Interviewer: The target is the reverse transcriptase zinc-binding domain-containing protein from Mucor: MAAPSTNGFKSLPKSSPPKIPPKILSPSRWKIFWSLRIPLNARNTWYRVLHDKIATGELLQSRLKTPPDPTCTLCKSAMETTEHFLFTCPVKRSFWTTAFLTYMPPNIHQSTYPNFRKFLFLEHPSSRQHHPLYPELTVHQVFACMLQTIWYYRYQHLFNQTPFLSTILLAYLRTSLSTLHSQENIDQFLF

The starting nanobody, numbered sequentially along its chain, is: EVQLLESGGGEVQPGGSLRLSCAASGFTFSPYPMSWYRQAPGKQREWVSTITSDGETVYAESVKGRFTISRDNAKNTLYLQMSSLRAEDTAVYYCAKPPLGSWDDDYRNPGGDYWGQGTLVTVKP

Backbone model:
């Protein structure tokens, strides 16, 4: 099994106090997670989210002597909790709604926080995503790329003043999925 | 290895034009959205424009109608045509490639963009 990043903490999942386990995957779901054929940056992002190690405004407020304002820099109207950072921010609604509708099967394409959490914690069974150009990709592979897209553009907005626009994010997501699908086809043809 | 090499910068009078180029190598160019950024002295780097793999373009409000981003996938080259230049356009201009889904490319620069060295544009006051 590939070792997670240990910067700041010992290897997980075994070192945590008892209050962490409800957000951490079962051993069988961890086996699924590490077996997913997803880009390294998408896996690293997802791993950090599962271990609650994203530097949100709320986290920084609790950890620093002179913390920055914890208010979300995108919507400017709510504290940036992990949930807000990932999904519930209204600026992100168009992206999530369009991406779920475009790529996920009808029974799991609802853009709601409960459904998002089911993807995040690998509670949906593996199945093919529904976009006809990417028949070899699974719903989990697509979700990994969606999560990485949000993470990347949130930090691009923060550090490089890149606008957080659904059209740009959806184009980035399409390129990520096209690249991943091409790699799956190459692997199949080699064996 | 990913390499991005900007060129075409120089001194220009207000109202003038320049065309910047970014030669890309070390990766498959055509599927990537590519961007231009700029950094004026003493300021944060700011986004200028993005072109997607299918040719959609988006511009910062400060450059709309004056700058045109384009790409030539056969030559692995990104362009920025700048016109009606103003003093506030003085900056180092950078070409950037996002850290998309290549497993080998992500190994060397996980989570971060690949940047060129930049090309200086000076618009005389």
């Amino acid at each position: 099994m590939a070792a997670p990043s240990t910067n700041g903490f010992k290897s997980l999942p075994k070192s945590s106090p008892p209050k962490i386990p409800p957000k951490i995957l079962s051993p069988s779901r961890w086996k699924i997670f590490w077996s997913l054929r997803i880009p390294l940056n998408a896996r690293n992002t997802w791993y950090r989210v599962l271990h609650d190690k994203i530097a949100t405004g709320e986290l920084l407020q609790s950890r620093l002597k002179t913390p920055p304002d914890p208010t979300c820099t995108l919507c400017k109207s709510a504290m940036e909790t992990t949930e807000h950072f990932l999904f519930t921010c209204p600026v992100k609604r168009s992206f999530w709604t369009t991406a779920f509708l475009t790529y996920m099967p009808p029974n799991i394409h609802q853009s709601t926080y409960p459904n998002f959490r089911k993807f995040l914690f690998l509670e949906h069974p593996s199945s093919r995503q529904h976009h006809p150009l990417y028949p070899e990709l699974t719903v989990h592979q697509v979700f990994a790329c969606m999560l990485q897209t949000i993470w990347y553009y949130r930090y691009q907005h923060l550090f490089n003043q890149t606008p957080f626009l659904s059209t740009i994010l959806l184009a980035y997501l399409r390129t990520s999925l096209s690249t991943l699908h091409s790699q799956e086809n190459i692997d199949q043809f080699l064996f | 290895e990913v390499q991005l090499l900007e060129s075409g910068g120089g001194e220009v009078q207000p109202g003038g034009s320049l065309r910047l180029s970014c030669a890309a190598s070390g990766f498959t160019f055509s599927p990537y959205p590519m961007s231009w950024y700029r950094q004026a002295p003493g300021k944060q780097r700011e986004w200028v424009s993005t072109i997607t793999s299918d040719g959609e373009t988006v511009y910062a409000e400060s450059v709309k109608g004056r700058f045109t981003i384009s790409r030539d996938n056969a030559k692995n080259t990104l362009y920025l045509q700048m016109s009606s230049l103003r003093a506030e356009d003085t900056a180092v201009y950078y070409c950037a490639k996002p850290p998309l889904g290549s497993w080998d490319d992500d190994y060397r620069n996980p989570g971060g963009d690949y940047w060129g060295q930049g090309t200086l544009v000076t618009v005389k006051p």

None of these binders has been made or tested; their structures and binding effects are predictions.

Should I expect Pro99Gly + Asp106Ser in the binder to boost binding?

Designer: Yes, a boost is predicted, and this becomes the working design. In CDR3, Pro99 rests against target Tyr152, whereas Gly99 makes backbone hydrogen bonds to target Tyr152 and Tyr172, perhaps because losing the ring frees the backbone. Ser106 gives up target Asn41 and only grazes Trp151. The pose also shifts, so neither substitution earns sole credit.

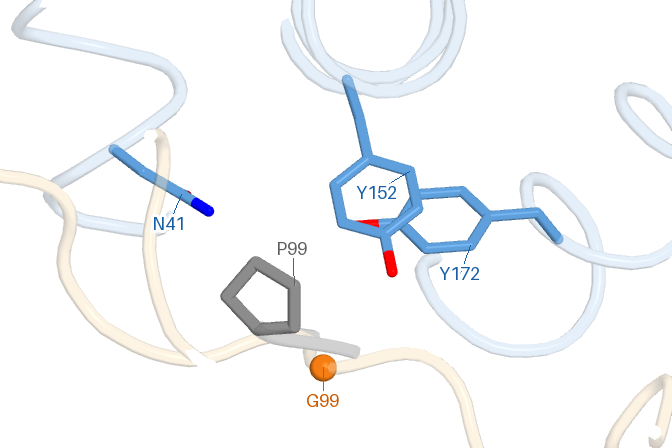
Pro99Gly near target Asn41, Tyr152 and Tyr172, with the old side chain gray, the new one orange and target residues blue. In every panel, a dashed line is a polar contact in that particular model; the description keeps to bonds found in a majority of the models.

Interviewer: Compared with the working design, does Pro98Tyr + Pro110Val + Asp113Ser improve binding?

Designer: No, predicted binding declines sharply. These CDR3 substitutions remove prolines lying against target Tyr152, Tyr172, Trp151 and Tyr155, plus an aspartate hydrogen-bonded to target Tyr152 and Gln156. No reliable pose emerges to show which loss matters.

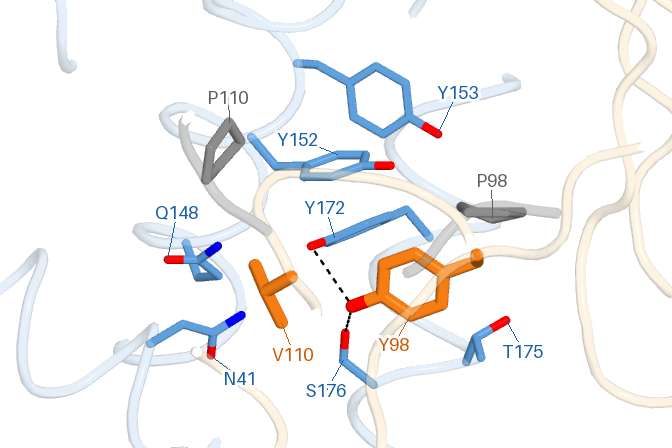
Pro98Tyr + Pro110Val, with target Asn41, Tyr152 and Tyr172.

Interviewer: Does Tyr32Leu + Pro110Tyr tighten or loosen the modelled complex?

Designer: It loosens the modelled complex greatly. Tyr32 in CDR1 normally touches target Thr175. A tyrosine may fit poorly where the compact Pro110 meets target Trp151 and Tyr155, but the new pose is too uncertain to tell.

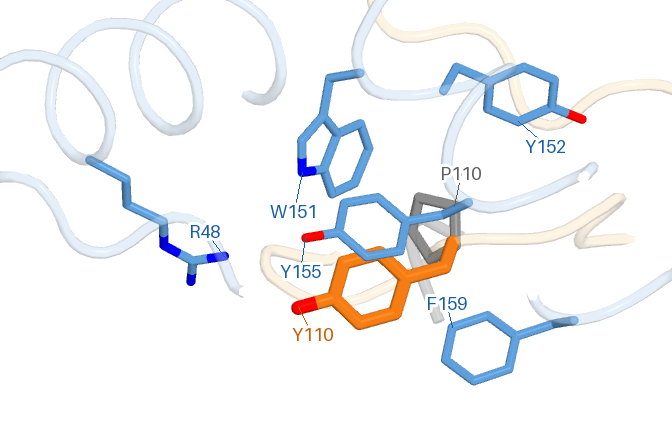
Pro110Tyr, with target Trp151, Tyr152 and Tyr155.

Interviewer: Does Tyr107Ile + Pro110Phe improve affinity?

Designer: No, predicted affinity drops. Tyr107 in CDR3 lies against target Ala55 and Trp151, while isoleucine finds no lasting partner. Phe110 keeps target Tyr155 but trades Trp151 for Phe159. Both positions thus let go of the tryptophan, which may explain the drop.

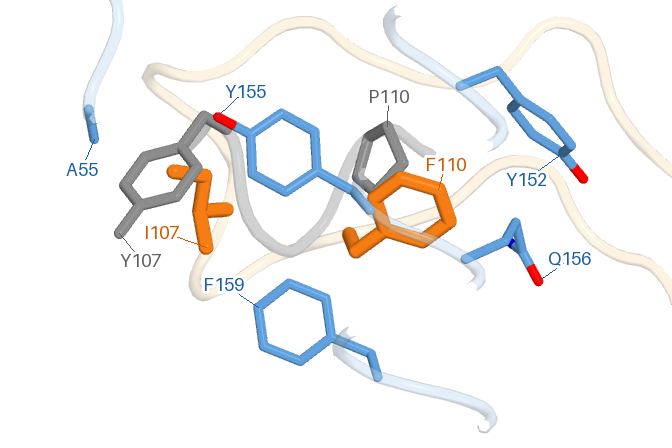
Tyr107Ile + Pro110Phe near target Ala55, Tyr155 and Phe159, with the old binder laid onto the new pose.

Interviewer: What is the expected outcome of Asp54Trp + Pro110Trp?

Designer: Probably much diminished binding. Asp54 in CDR2 forms a salt bridge with target Arg174, which tryptophan cannot do, and another bulky ring replaces the proline beside target Trp151 and Tyr155. The variant cannot be placed with confidence, so its contacts are unknown.

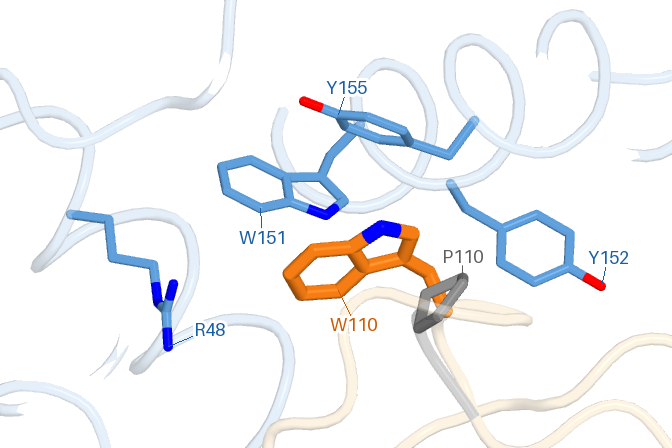
Pro110Trp, with target Arg48, Trp151 and Tyr155.

Interviewer: Does Glu56Tyr + Leu100Tyr + Ser106Tyr lose or gain affinity?

Designer: It is predicted to lose a great deal. Glu56 in CDR2 touches target Thr167, Ser106 grazes target Trp151, and Leu100 in CDR3 nestles among target Tyr172, Thr175, Ser176 and Thr179. The added rings may crowd these sites, though there is no dependable pose to check.

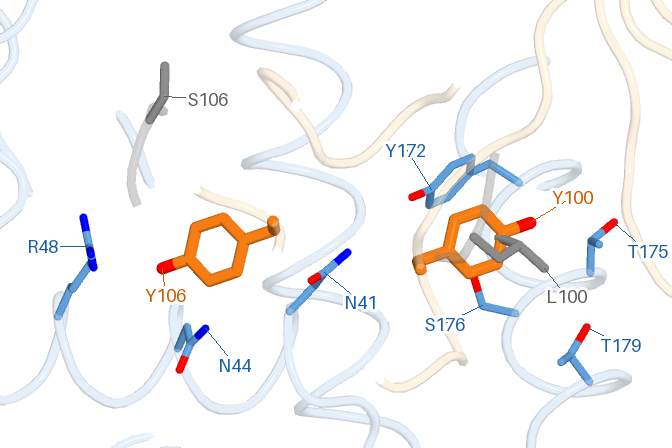
Leu100Tyr + Ser106Tyr, with target Asn41, Tyr172, Ser176 and Thr179.

Interviewer: Should I expect Gly101Thr + Arg108Tyr + Pro110Phe to boost binding?

Designer: No, expect a decline. CDR3 loses backbone hydrogen bonds from Gly101 to target Asn41 and from Arg108 to target Tyr155. Thr101 makes only glancing contacts and Tyr108 no stable ones. In the shifted pose, Phe110 meets target Ala3, Pro4 and Trp151, apparently without making up the loss.

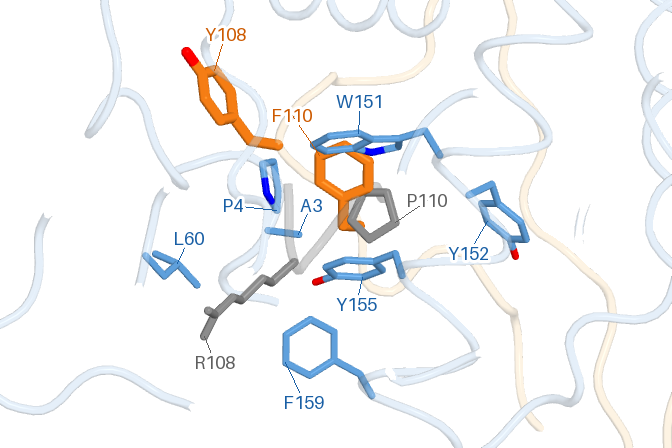
Arg108Tyr + Pro110Phe, with target Ala3, Pro4, Trp151 and Tyr155.

Interviewer: Does Asp54Asn + Tyr107Phe bind better than the working design?

Designer: No, predicted binding is on a par, so neither is kept. Neutral Asn54 loses the salt bridge to target Arg174, and Phe107 leaves target Ala55 and Trp151. Those contacts seem less important than they look.

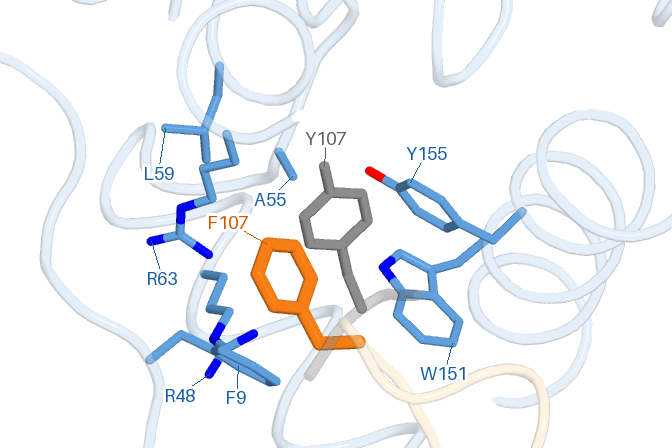
Tyr107Phe, with target Ala55, Trp151 and Tyr155.

Interviewer: Does Tyr32His + Pro98Asn + Arg108Gln tighten or loosen the complex?

Designer: It loosens the modelled complex severely, leaving no trustworthy pose. Previously, Tyr32 meets target Thr175 and the Arg108 backbone bonds to target Tyr155. Polar asparagine may be a poor replacement for Pro98 against the rings of target Tyr152 and Tyr172, but this trial cannot separate the causes.

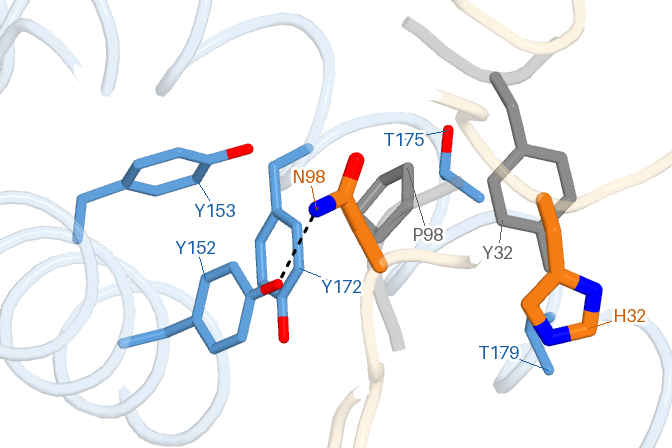
Tyr32His + Pro98Asn, with target Tyr152, Tyr172 and Thr175.

Interviewer: Does Pro33Tyr + Tyr107Ile + Asp113Leu improve affinity?

Designer: No, computed affinity is steady, and the working design stays. In CDR1, Tyr33 keeps proline's contact with target Ala171, adds Ile168 and Tyr172, and hydrogen-bonds to Tyr153. However, the pose shifts, binder Ile107 disengages, and Leu113 touches target Gln156 without aspartate's hydrogen bonds. Gains and losses may cancel.

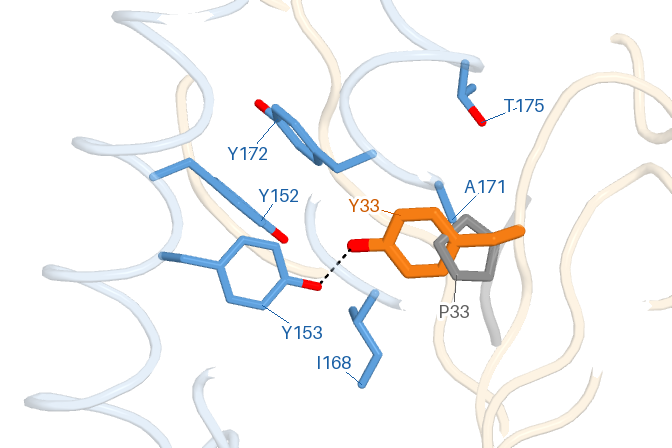
Pro33Tyr, with target Tyr153, Ile168, Ala171 and Tyr172.

Interviewer: What is the expected outcome of Gly111Leu + Asp113Asn?

Designer: Probably greatly improved binding, and both enter the working design. Gly111 in CDR3 has no stable partner, but in the shifted pose leucine lies against target Trp151, Tyr152 and Tyr155, with its backbone bonded to Gln156. Asn113 drops a charge while preserving hydrogen bonds to target Tyr152 and Gln156. Covering aromatic rings with a hydrophobic side chain is a plausible reason for the gain, although the substitutions come together.

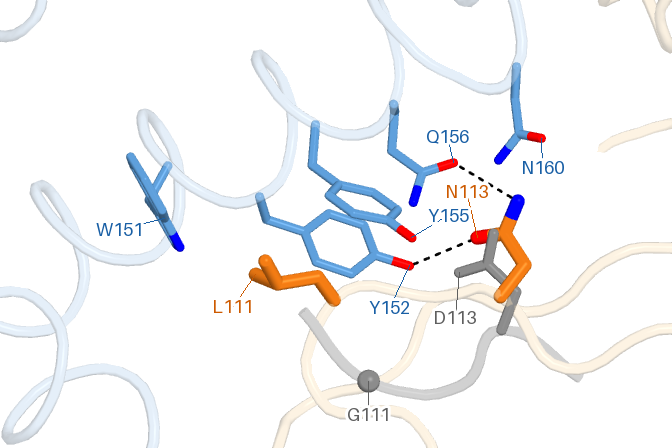
Gly111Leu + Asp113Asn, with target Trp151, Tyr152, Tyr155 and Gln156.

Interviewer: Does Leu100Tyr + Leu111Gly lose or gain affinity?

Designer: It loses predicted affinity. Gly111 retains the backbone bond to target Gln156 but has no side chain to cover the aromatic patch. Tyr100 keeps target Tyr172 and Ser176 while losing Thr175 and Thr179. Either loss of packing could be responsible.

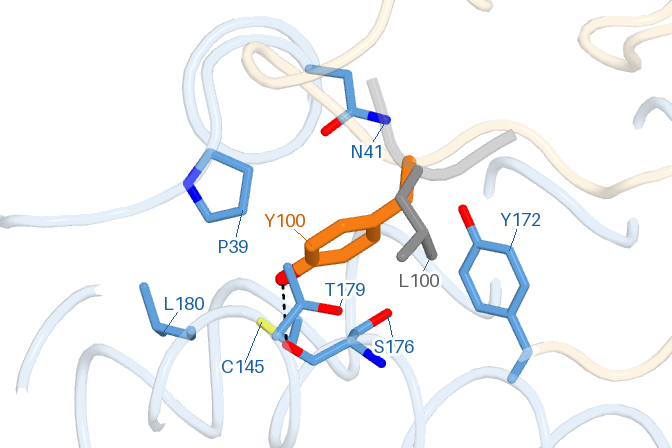
Leu100Tyr, with target Tyr172, Ser176 and Thr179.

Interviewer: Should I expect Ser53Pro + Ser102Gly to boost binding?

Designer: No, expect no change, and the working design stands. In CDR2, Pro53 brushes target Ala171 and Thr175, where serine has no regular contact. In CDR3, Gly102 gives up serine's packing on target Leu40 and its hydrogen bond to that residue's backbone, at no evident net cost.

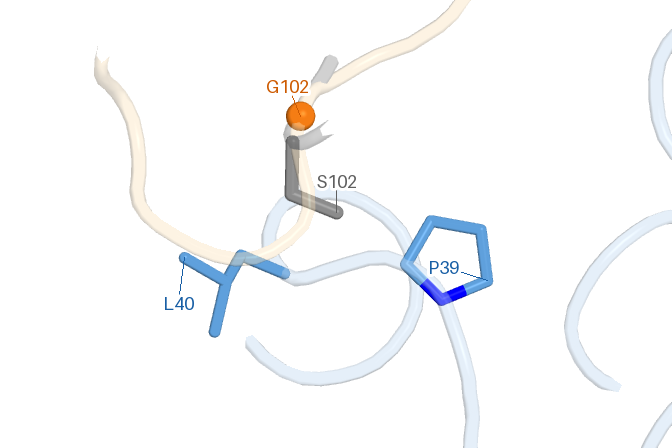
Ser102Gly, with target Pro39 and Leu40.

Interviewer: Compared with the working design, does Pro31Ile + Ser53Pro + Ser102Gly improve binding?

Designer: Yes, predicted binding improves, and all three are carried forward. Since the other two are neutral as a pair, Pro31Ile in CDR1 makes the difference here. Isoleucine keeps the backbone hydrogen bond to target Thr175 and adds packing against it, plausibly because its branched side chain suits threonine's methyl group. Binder Gly101 also gains a bond to the backbone of target Asn41.

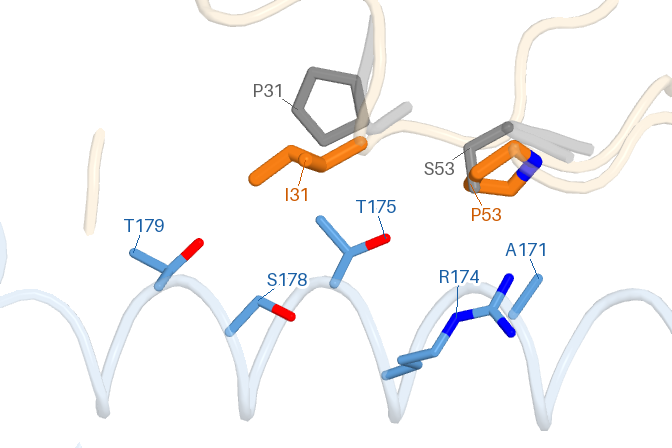
Pro31Ile + Ser53Pro, with target Ala171, Arg174 and Thr175.

Interviewer: Does Tyr32Asp + Trp103Met tighten or loosen the complex?

Designer: It loosens the modelled complex. Short, charged Asp32 scarcely reaches target Thr175, which tyrosine rests against. In CDR3, Met103 keeps target Leu180 and exchanges Pro39 for Arg37, Ile38 and Gln183. Touching more residues may not replace two broad aromatic faces, and binder Leu100 also slips off target Thr179.

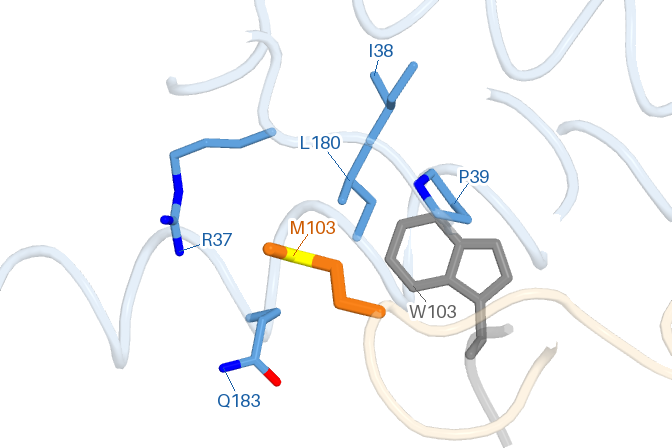
Trp103Met near target Arg37, Pro39, Leu180 and Gln183, with the old binder laid onto the new pose.

Interviewer: Does Asp54Glu + Val58Ala + Ser106Asp improve affinity?

Designer: No, predicted affinity is steady, so none is adopted. Glu54 preserves the charge and the salt bridge to target Arg174, and binder position 106 stays unengaged. The smaller Ala58 in CDR2 largely loses target Leu165 and Ile168, perhaps offset by new framework hydrogen bonds to target Phe159 and Asn160.

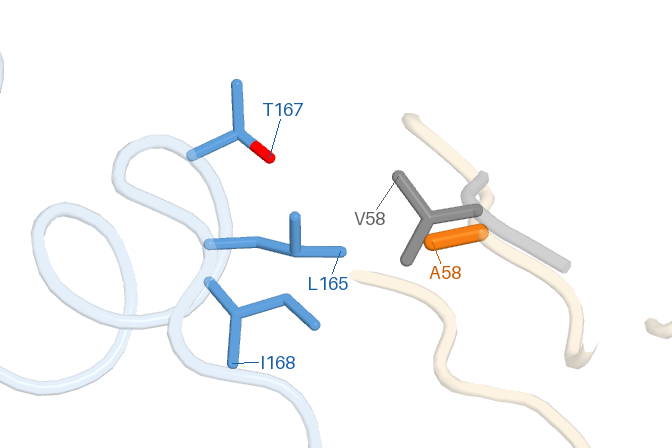
Val58Ala, with target Leu165, Thr167 and Ile168.

Interviewer: What is the expected outcome of Thr52Met + Gly99Val?

Designer: Probably unchanged binding, so the working design stays. The longer Met52 in CDR2 reaches target Ile168 as well as Ala171. Val99 makes the same backbone bonds to target Tyr152 and Tyr172 as glycine, suggesting that they do not require glycine's flexibility.

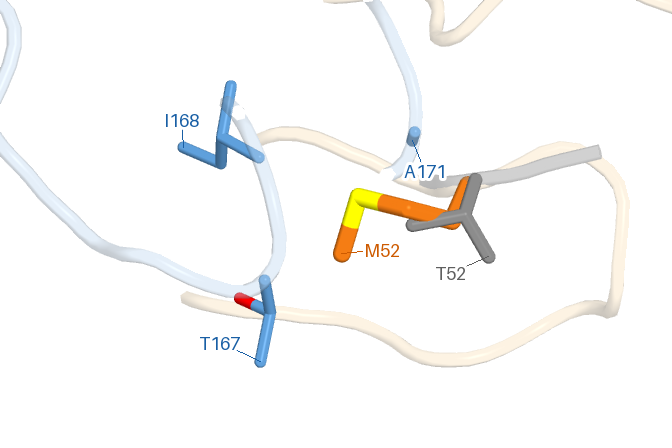
Thr52Met, with target Thr167, Ile168 and Ala171.

Interviewer: Does Glu56Gln + Gly112Leu lose or gain affinity?

Designer: Neither gain nor loss is predicted, and the pair is left out. Gln56 touches target Thr167 as glutamate does, so that contact seems not to need a charge. In CDR3, Leu112 trades glycine's backbone bond to target Tyr152 for packing against Tyr155.

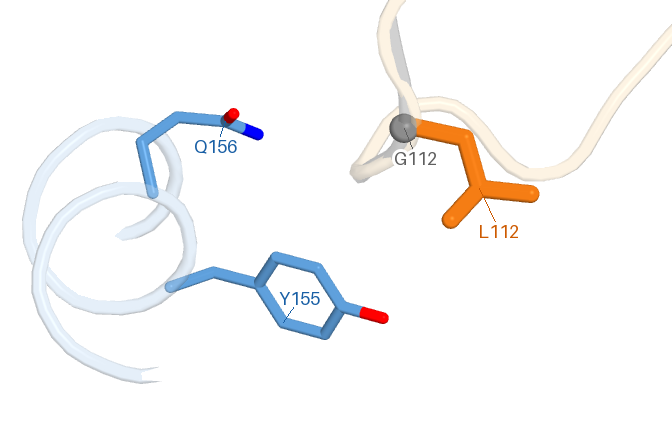
Gly112Leu, with target Tyr155 and Gln156.

Interviewer: Which design is best overall?

Designer: The one carrying Pro31Ile + Ser53Pro + Pro99Gly + Ser102Gly + Asp106Ser + Gly111Leu + Asp113Asn, which has a confidently modelled interface and is predicted to bind far better than the start: EVQLLESGGGEVQPGGSLRLSCAASGFTFSIYPMSWYRQAPGKQREWVSTITPDGETVYAESVKGRFTISRDNAKNTLYLQMSSLRAEDTAVYYCAKPGLGGWDDSYRNPLGNYWGQGTLVTVKP

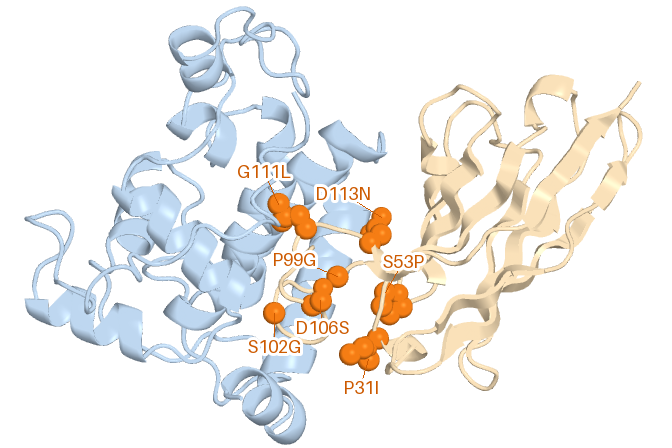
The whole final complex, with the target pale blue, the binder pale orange and side chains that differ from the start as orange spheres.

Interviewer: What does this target want from a binder?

Designer: The predictions favor a CDR3 that covers the target's helical aromatic residues with medium-sized nonpolar side chains. Binder Leu111 lies on target Trp151, Tyr152 and Tyr155, binder Pro98 on target Tyr152 and Tyr172, and binder Leu100 along target Tyr172 to Thr179. Hydrogen bonds accompany that packing, from the binder's backbone at 99, whether glycine or valine, and from Asn113 to target Tyr152 and Gln156.

Around this center, they favor binder Ile31 and Tyr32 against target Thr175, and binder Trp103 against target Pro39 and Leu180. Framework Tyr37, Trp47 and Trp115 meet the target loop from Asn160 to Pro163, though no trial varies them. Conservative changes at binder positions 54, 56, 58 and 107 appear tolerated, even without the salt bridge.

They disfavor replacing binder Tyr32, Pro98 or Pro110, or putting tyrosine at 100. Every such variant has weaker predicted binding, although each carries other substitutions that may share the blame.